A binder for this tail fiber protein has to suit two kinds of chemistry at once. The site combines strands bearing nonpolar and aromatic side chains with loops rich in serine, threonine and glycine, and it has charges of both signs. Covering it means shielding greasy surface from water while still giving the polar groups partners.

Target sequence: MAEWGIATWDANGVDNNTGLVRVLVLGTATLTDGQTTGTWSYALPTGMRIDYLFQNTSGTGTMDRRKFTINGGTVTISAVGSDYSAGTEPRSSGRVVFYLRAT

Starting design, a 92-residue minibinder: QSRKEIVKRYYKNELIRKYDTMVELGLLPGEMLKNMGKEMKAESFILSNKDIAEIFREAAEEIKKKHPDVIVEFRVNKNGEVEILREEFIKN

Predicted complex (target, then binder):
């Protein structure tokens, strides 16, 4: 089983109707170790905004990091230094989930 | 604020944020917690194992208030590693 199993994620999160808020997943991406460039764009319905979830799988412990920037329906990553502000992540390998939120 | 406090606050906030998102997606957060622990270990020049344990403890207090419908029992051992003891959704 991959560390982030698709079946577990889809089966548990999308179909839950017990009063939990449902979240629409727009897509996923894989980031490689050290990757600091990337752009993903999605159409946004009225009243919705895009957000992301990065989950590292493994990687280097370098102090230099990457920053996720959201502009409308576009998510971009860029290189930053030892930055621990909101939107920053380690440059480790991992997966990104892009999803819709209500505003 | 010291650089250590900035990093500790960042990780506490990120633990809470990623936990909230995992629960909203209907996913059990155990593997994410372990991976966040590994990420913090890579910061050993800034964060001690005690710092890591403190970060997890403080985040857990906030998380428990927000998500009573998910049980996650974990500990941070003396090496700063996260061990998941139990995780499950309580629903219906």
């Amino acid at each position: 089983m991959a560390e982030w199993g698709i079946a577990t994620w889809d089966a548990n999160g999308v179909d839950n109707n017990t009063g939990l808020v449902r979240v629409l997943v727009l897509g996923t991406a894989t980031l490689t170790d050290g990757q600091t460039t990337g752009t993903w764009s999605y159409a946004l319905p009225t009243g919705m905004r895009i957000d992301y979830l990065f989950q590292n799988t493994s990687g280097t412990g370098t102090m230099d990091r990457r920053k996720f920037t959201i502009n409308g329906g576009t998510v971009t990553i860029s290189a930053v230094g030892s930055d621990y502000s909101a939107g920053t992540e380690p440059r480790s390998s991992g997966r990104v989930v892009f999803y819709l939120r209500a505003t | 604020q010291s650089r250590k406090e900035i990093v500790k606050r960042y990780y506490k906030n990120e633990l809470i944020r990623k936990y909230d998102t995992m629960v909203e997606l209907g996913l059990l957060p155990g593997e994410m917690l372990k991976n966040m622990g590994k990420e913090m270990k890579a910061e050993s020049f800034i964060l001690s194992n005690k710092d890591i344990a403190e970060i997890f403890r403080e985040a857990a207090e906030e998380i428990k208030k927000k998500h009573p419908d998910v049980i996650v029992e974990f500990r941070v051992n003396k090496n700063g590693e996260v061990e998941i003891l139990r995780e499950e959704f309580i629903k219906n």

Every structure and every effect on binding described here comes from computation, and none from experiment. Each step puts a pair of mutations into the running best and compares the variant with it. Mutated residues always belong to the binder.

## Step 1: positions 21 and 35

Q: Do Thr21→Ile and Asn35→Ala make this a better or a worse binder, as predicted?

A: A better one, and the variant becomes the running best. In helix 1, Ile21 lies against the target's Leu53 and Tyr99 as threonine did, but its wholly nonpolar side chain probably suits them better. In helix 2, Ala35 gives up asparagine's hydrogen bond to the backbone of target Asn56, while its own backbone stays bonded to that residue. The binder also repositions, and neither mutation can be credited alone.

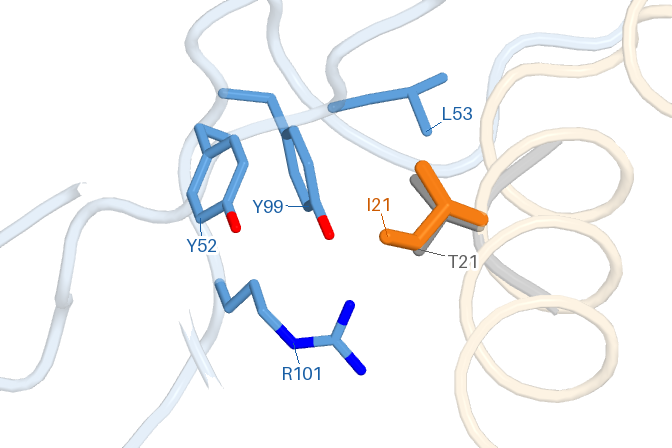
Thr21→Ile near target Leu53 and Tyr99, with the old binder laid onto the new pose, the old side chain gray, the new one orange and target residues blue. Each close-up shows one of several predicted models, with close polar atoms joined by dashes; the description keeps to bonds found in a majority of the models.

## Step 2: positions 77 and 89

Q: With Asn77→Phe and Phe89→Leu, would the modelled complex be more or less stable?

A: Less stable, so both are dropped. Position 77, in strand 1, has no lasting target contact either way, and position 89, in strand 2, only grazes target Asp15 with either side chain. The binder moves, and its Met22 leaves target Leu53. Any harm is probably indirect, perhaps through the binder's own fold.

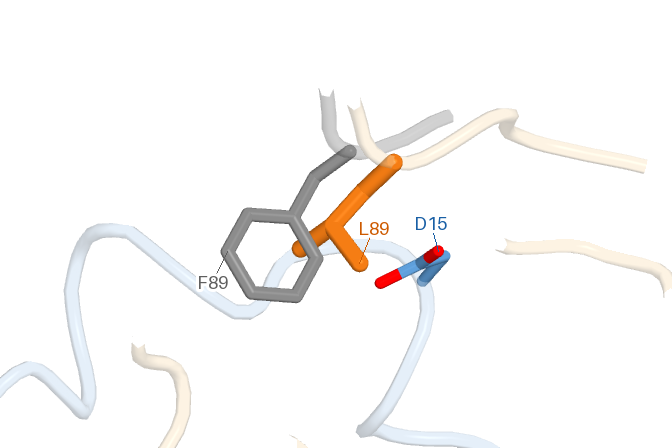
Phe89→Leu near target Asp15, with the old binder laid onto the new pose.

## Step 3: positions 26 and 63

Q: Would Gly26→Val and Ile63→Val be expected to make binding worse or better?

A: Far worse, and the running best stands. No reliable bound arrangement emerges. Neither Gly26, in the loop after helix 1, nor Ile63, in helix 3, had a steady hold on the target, so contacts offer no explanation. Glycine can adopt backbone angles that branched valine resists, and this loop may need them.

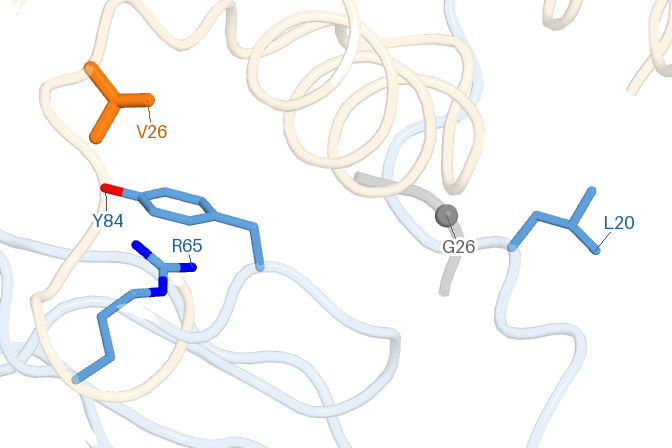
Gly26→Val, with the variant laid onto the earlier pose and target Leu20, Arg65 and Tyr84 drawn.

## Step 4: positions 18 and 57

Q: Do Lys18→Met and Arg57→Lys favour predicted binding or disfavour it?

A: They strongly disfavour it and are discarded, with the model unable to place the binder convincingly. Lys18, in helix 1, rested on target Leu53, hydrogen-bonded to the backbone of Phe54 and formed a salt bridge with Glu89. Methionine offers a similar reach without the charged tip, which makes it a likelier cause than the conservative swap at 57, a helix 3 position off the interface.

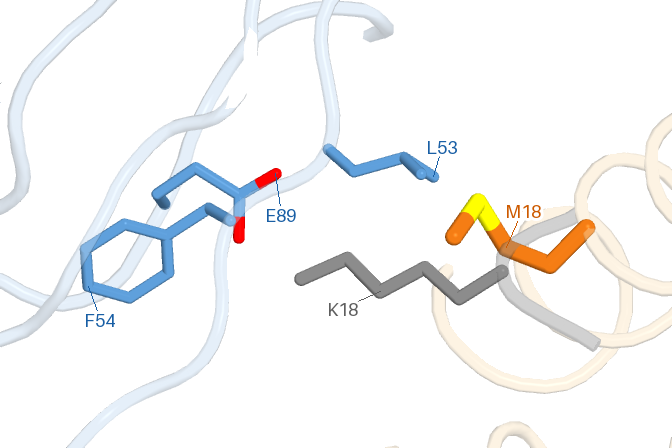
Lys18→Met beside target Leu53, Phe54 and Glu89.

## Step 5: positions 32 and 89

Q: Is the variant with Met32→Thr and Phe89→Tyr a predicted improvement over the running best?

A: No, it is a large step backward and is set aside. In helix 2, Thr32 hydrogen-bonds to target Gln55, which methionine merely brushed. Tyr89 loses phenylalanine's faint touch on target Asp15, and as the binder resettles, its Leu25 comes off target Val23. A new hydrogen bond evidently does not guarantee a gain.

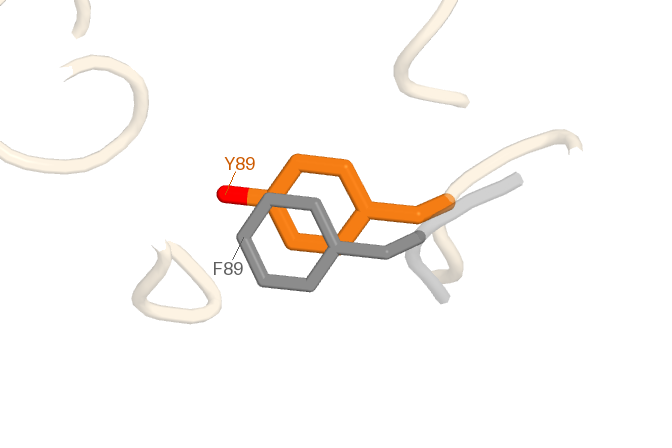
Phe89→Tyr, with the old binder laid onto the new pose and no target residue near enough to draw.

## Step 6: positions 18 and 89

Q: What is the expected affinity change with Lys18→Met and Phe89→Tyr together?

A: A large decrease, so neither is kept. Met18 still meets target Leu53 but loses the bonds to Phe54 and Glu89, while Tyr89 again has no stable target contact. In the altered pose, binder Arg17 also loses target Glu89, and Ile21 leaves target Leu53 and Tyr99. Binder Arg3 reaches target Met63, and the backbones of binder Lys38 and Glu39 bond to target Asn56, apparently too little to compensate.

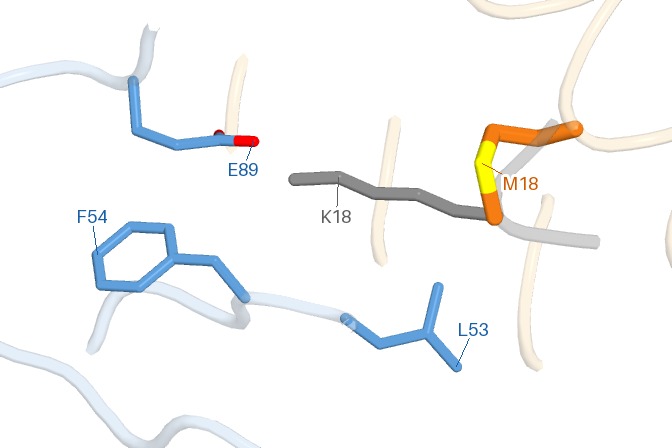
Lys18→Met with target Leu53, Phe54 and Glu89.

## Step 7: positions 26 and 77

Q: Going by the prediction, do Gly26→Leu and Asn77→Tyr give a better or a worse binder?

A: A much worse one, with no trustworthy pose, and it goes no further. Neither original residue engaged the target steadily. Positions 26 and 77 have each appeared in an earlier setback, so the cause could be a strained loop, a disturbed strand or both.

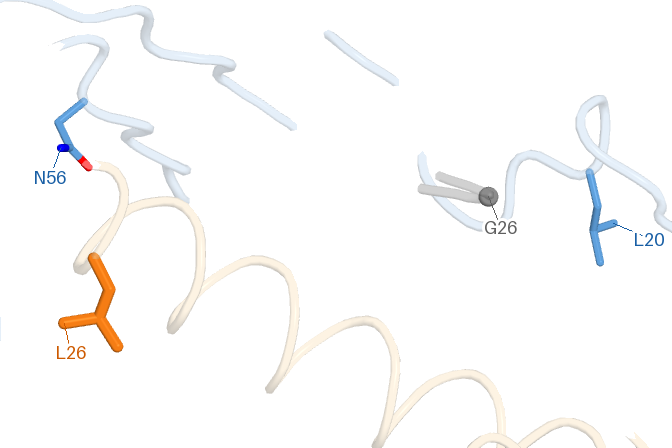
Gly26→Leu, with the variant laid onto the earlier pose and target Leu20 and Asn56 drawn.

## Step 8: positions 35 and 75

Q: If Ala35→Glu and Arg75→Lys went in, would the computed complex be more or less stable?

A: Much less stable, so the running best is unchanged. The binder shifts, and Glu35 leans on target Gln55 without the backbone hydrogen bond that alanine made to Asn56. Position 75, in strand 1, stays out of regular contact. A longer, charged side chain at 35 may prevent the close approach that a backbone bond needs.

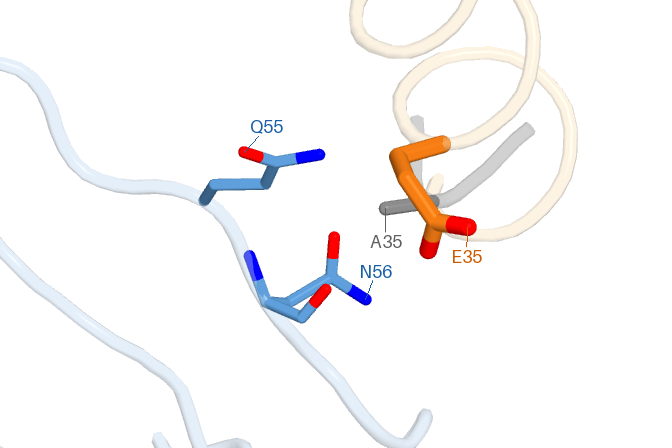
Ala35→Glu beside target Gln55 and Asn56.

## Step 9: positions 26 and 76

Q: Would Gly26→Gln and Val76→Lys leave predicted binding worse or better?

A: Worse, and the pair is dropped. Gln26 gains a contact with target Leu20, while position 76, in strand 1, makes none that lasts. The binder moves, costing Met22 its contact with target Leu53 and Ala35 its bond to target Asn56. Every replacement of Gly26 so far has accompanied a loss, suggesting that the loop prefers glycine, though none was tested alone.

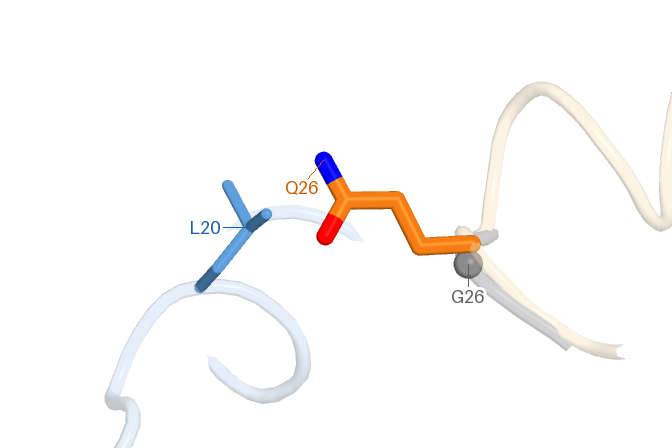
Gln at position 26 (Gly26→Gln) near target Leu20, with the old binder laid onto the new pose.

## Step 10: positions 68 and 75

Q: In the model, do Pro68→Lys and Arg75→Lys favour binding or disfavour it?

A: Neither, it seems, and they are not carried forward. The pose changes, but neither loop position 68 nor strand position 75 holds the target before or after. Since Lys75 is tolerated here, Glu35 looks the likelier source of the loss in step 8.

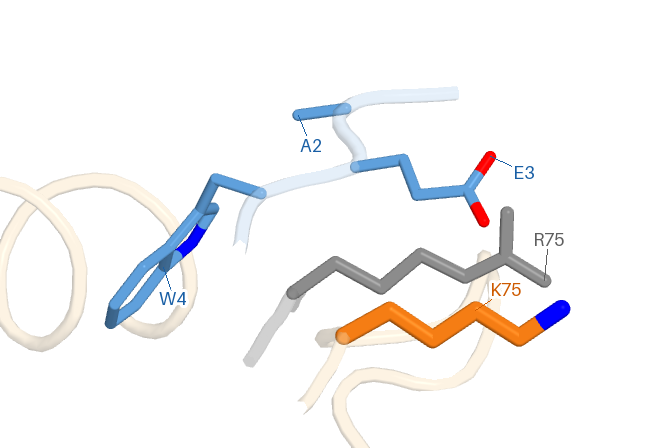
Arg75→Lys with target Ala2, Glu3 and Trp4.

## Step 11: positions 64 and 90

Q: Is the Lys64→Met and Ile90→Val variant expected to improve on the running best?

A: No, it is a step backward and is not kept. With the binder repositioned, Met64 in helix 3 meets target Thr8, where lysine had no steady partner. Val90, in the terminal loop, sits against target Asp15, whereas isoleucine skimmed Ala11. These added contacts pair nonpolar side chains with polar ones and may be worth little, but they do not clearly explain the loss.

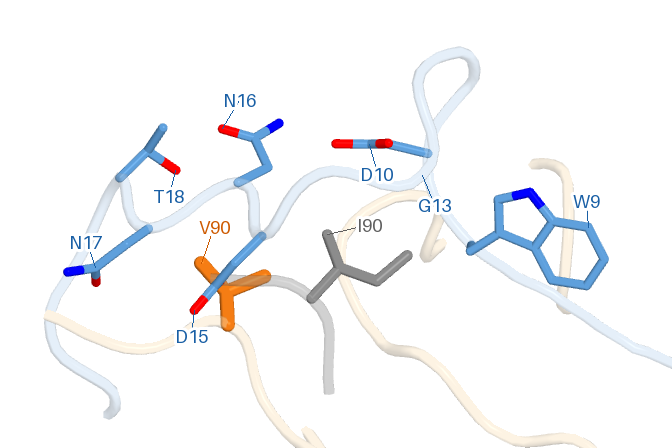
Ile90→Val among target residues including Trp9, Asp10 and Asp15.

## Step 12: positions 25 and 63

Q: How is affinity expected to change with Leu25→Phe and Ile63→Leu?

A: It increases, and this variant is the new running best. At the end of helix 1, Leu25 touched target Val23, whereas Phe25 also reaches Val97 and Tyr99. The binder adjusts its position, and its Met22 loses target Leu53. The broader ring plausibly covers this hydrophobic patch more fully, although Leu63, off the interface like its predecessor, could contribute through the fold.

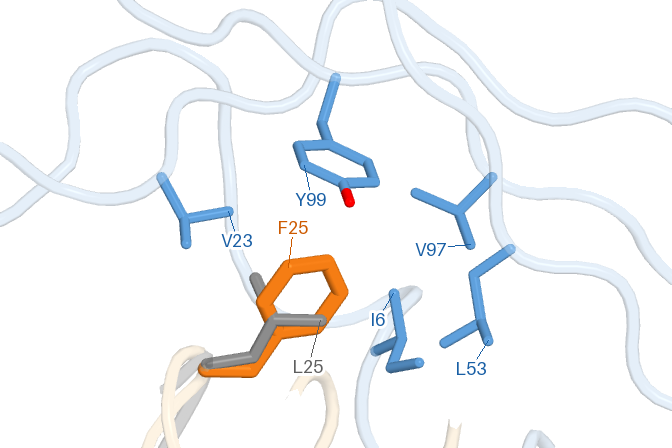
Leu25→Phe near target Val23, Val97 and Tyr99, with the old binder laid onto the new pose.

## Step 13: positions 3 and 32

Q: Do Arg3→Ile and Met32→Ser turn this into a better or a worse predicted binder?

A: A far worse one, which yields no credible pose and is discarded. Arg3, early in helix 1, hydrogen-bonded to the side chain and backbone of target Ser82, which isoleucine's side chain cannot do. Met32 had by now settled against target Leu53 and Gln55, and serine is probably too short and polar to replace it. Either loss could matter.

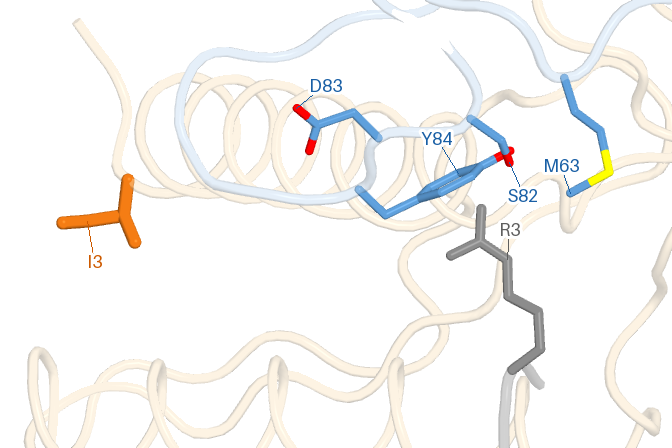
Arg3→Ile near target Met63, Ser82 and Tyr84, with the variant laid onto the earlier pose.

## Step 14: positions 3 and 17

Q: Would Arg3→Tyr and Arg17→Gln make the modelled complex more or less stable?

A: Far less stable, so both arginines stay. Tyr3 trades the hydrogen bonds to target Ser82 for contact with Met63. In the same helix, neutral Gln17 loses the salt bridge to target Glu89 and finds no substitute. Less positive charge may also leave binder Glu14 more exposed to repulsion from that nearby glutamate.

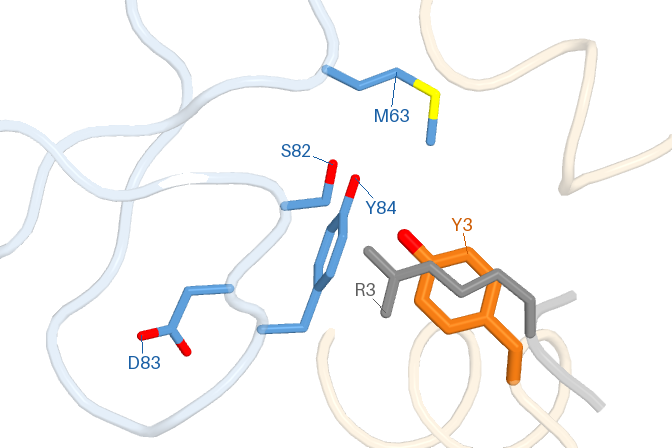
Arg3→Tyr beside target Met63, Ser82 and Tyr84.

## Step 15: positions 24 and 39

Q: Would Glu24→Ala and Glu39→Gln make the binder worse or better at binding, as modelled?

A: Better, and the variant takes over as the running best. Glu39, in helix 2, carried a negative charge close to target Glu89. Gln39 removes that repulsion, keeps the contact with target Pro90, and adds Gly59 and a hydrogen bond to the backbone of Thr60. Binder Lys38 now bonds to the backbone of target Thr57 and rests on Ser58, though Ala35 loses a contact with target Gln55. In helix 1, Ala24 surrenders a salt bridge with target Arg101 and just grazes Val23. The closer fit to the target loop probably drives the gain, but the mutations were not separated.

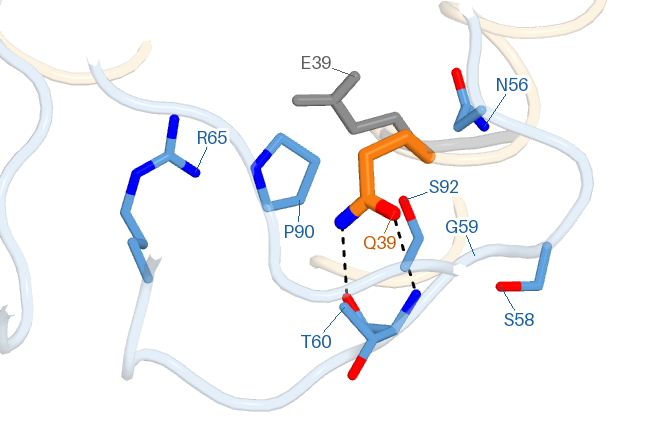
Glu39→Gln among target residues including Gly59, Thr60 and Pro90.

## Step 16: positions 17 and 18

Q: Are Arg17→Met and Lys18→Asn predicted to favour binding or disfavour it?

A: They disfavour it heavily and are dropped, as no dependable complex emerges. Both original residues formed salt bridges with target Glu89, and they hydrogen-bonded to the target backbone, Arg17 at Tyr52 and Lys18 at Phe54. Neither replacement is charged. Together with steps 4, 6 and 14, this suggests a need for long, positive side chains here.

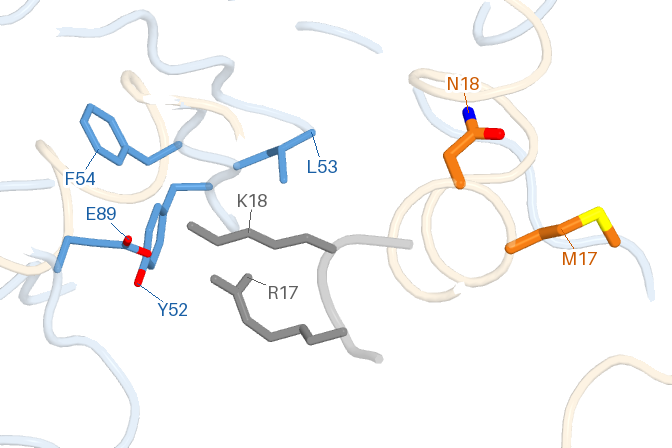
Arg17→Met and Lys18→Asn near target Tyr52, Leu53, Phe54 and Glu89, with the variant laid onto the earlier pose.

## Step 17: positions 10 and 35

Q: Does the variant with Tyr10→Leu and Ala35→Gly improve on the running best in predicted binding?

A: No, it falls far behind, cannot be placed with confidence and is set aside. Tyr10, in helix 1, lay against target Arg65, Tyr84 and Ser85 and hydrogen-bonded to Arg65 and the backbone of Thr88. Leucine has neither the ring nor the hydroxyl. Glycine removes the methyl group that touched target Asn56 and may loosen helix 2. The blame could lie with either mutation.

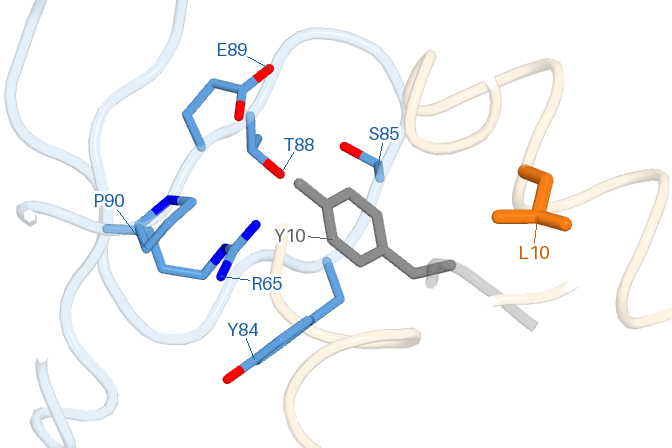
Tyr10→Leu near target Arg65, Tyr84, Ser85 and Thr88, with the variant laid onto the earlier pose.

## The resulting design

The best design overall comes from step 15 and carries Thr21→Ile, Glu24→Ala, Leu25→Phe, Asn35→Ala, Glu39→Gln and Ile63→Leu. It is predicted to bind far better than the starting design, with a confidently modelled interface.

Final sequence: QSRKEIVKRYYKNELIRKYDIMVAFGLLPGEMLKAMGKQMKAESFILSNKDIAEIFREAAEELKKKHPDVIVEFRVNKNGEVEILREEFIKN

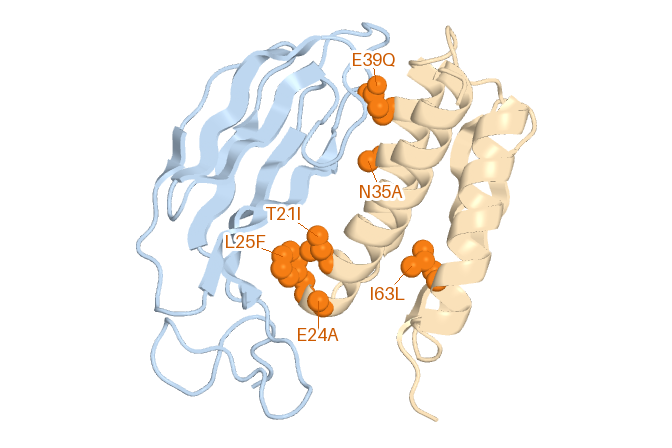
The whole final complex, with the target pale blue, the binder pale orange and the side chains that differ from the start as orange spheres.

## What this target wants

Since mutations came in pairs, preferences at single positions are inferences. Along helix 1, the predictions favor long, positive side chains at 17 and 18, facing target Glu89 and the neighbouring strand backbone. They also favor arginine at 3 for target Ser82, and tyrosine at 10 for target Arg65, Tyr84 and Thr88. The target's hydrophobic patch of Val23, Leu53 and Tyr99 suits nonpolar cover from binder Ile21, Phe25 and Met32.

Along helix 2, the predictions favor a compact alanine at 35 against target Asn56, and a neutral hydrogen-bonding side chain at 39 for the loop around target Thr60. Binder Glu43 pairs with target Arg65 and Phe45 covers target Met63, though neither was varied.

The predictions argue against removing the charges at 3, 17 and 18, placing an acid at 35 or 39, or putting a small polar residue at 32. Binder Gly26 and Phe89 also seem best left alone despite their minimal contact, and new contacts at the edge of the site are no assurance of better predicted binding.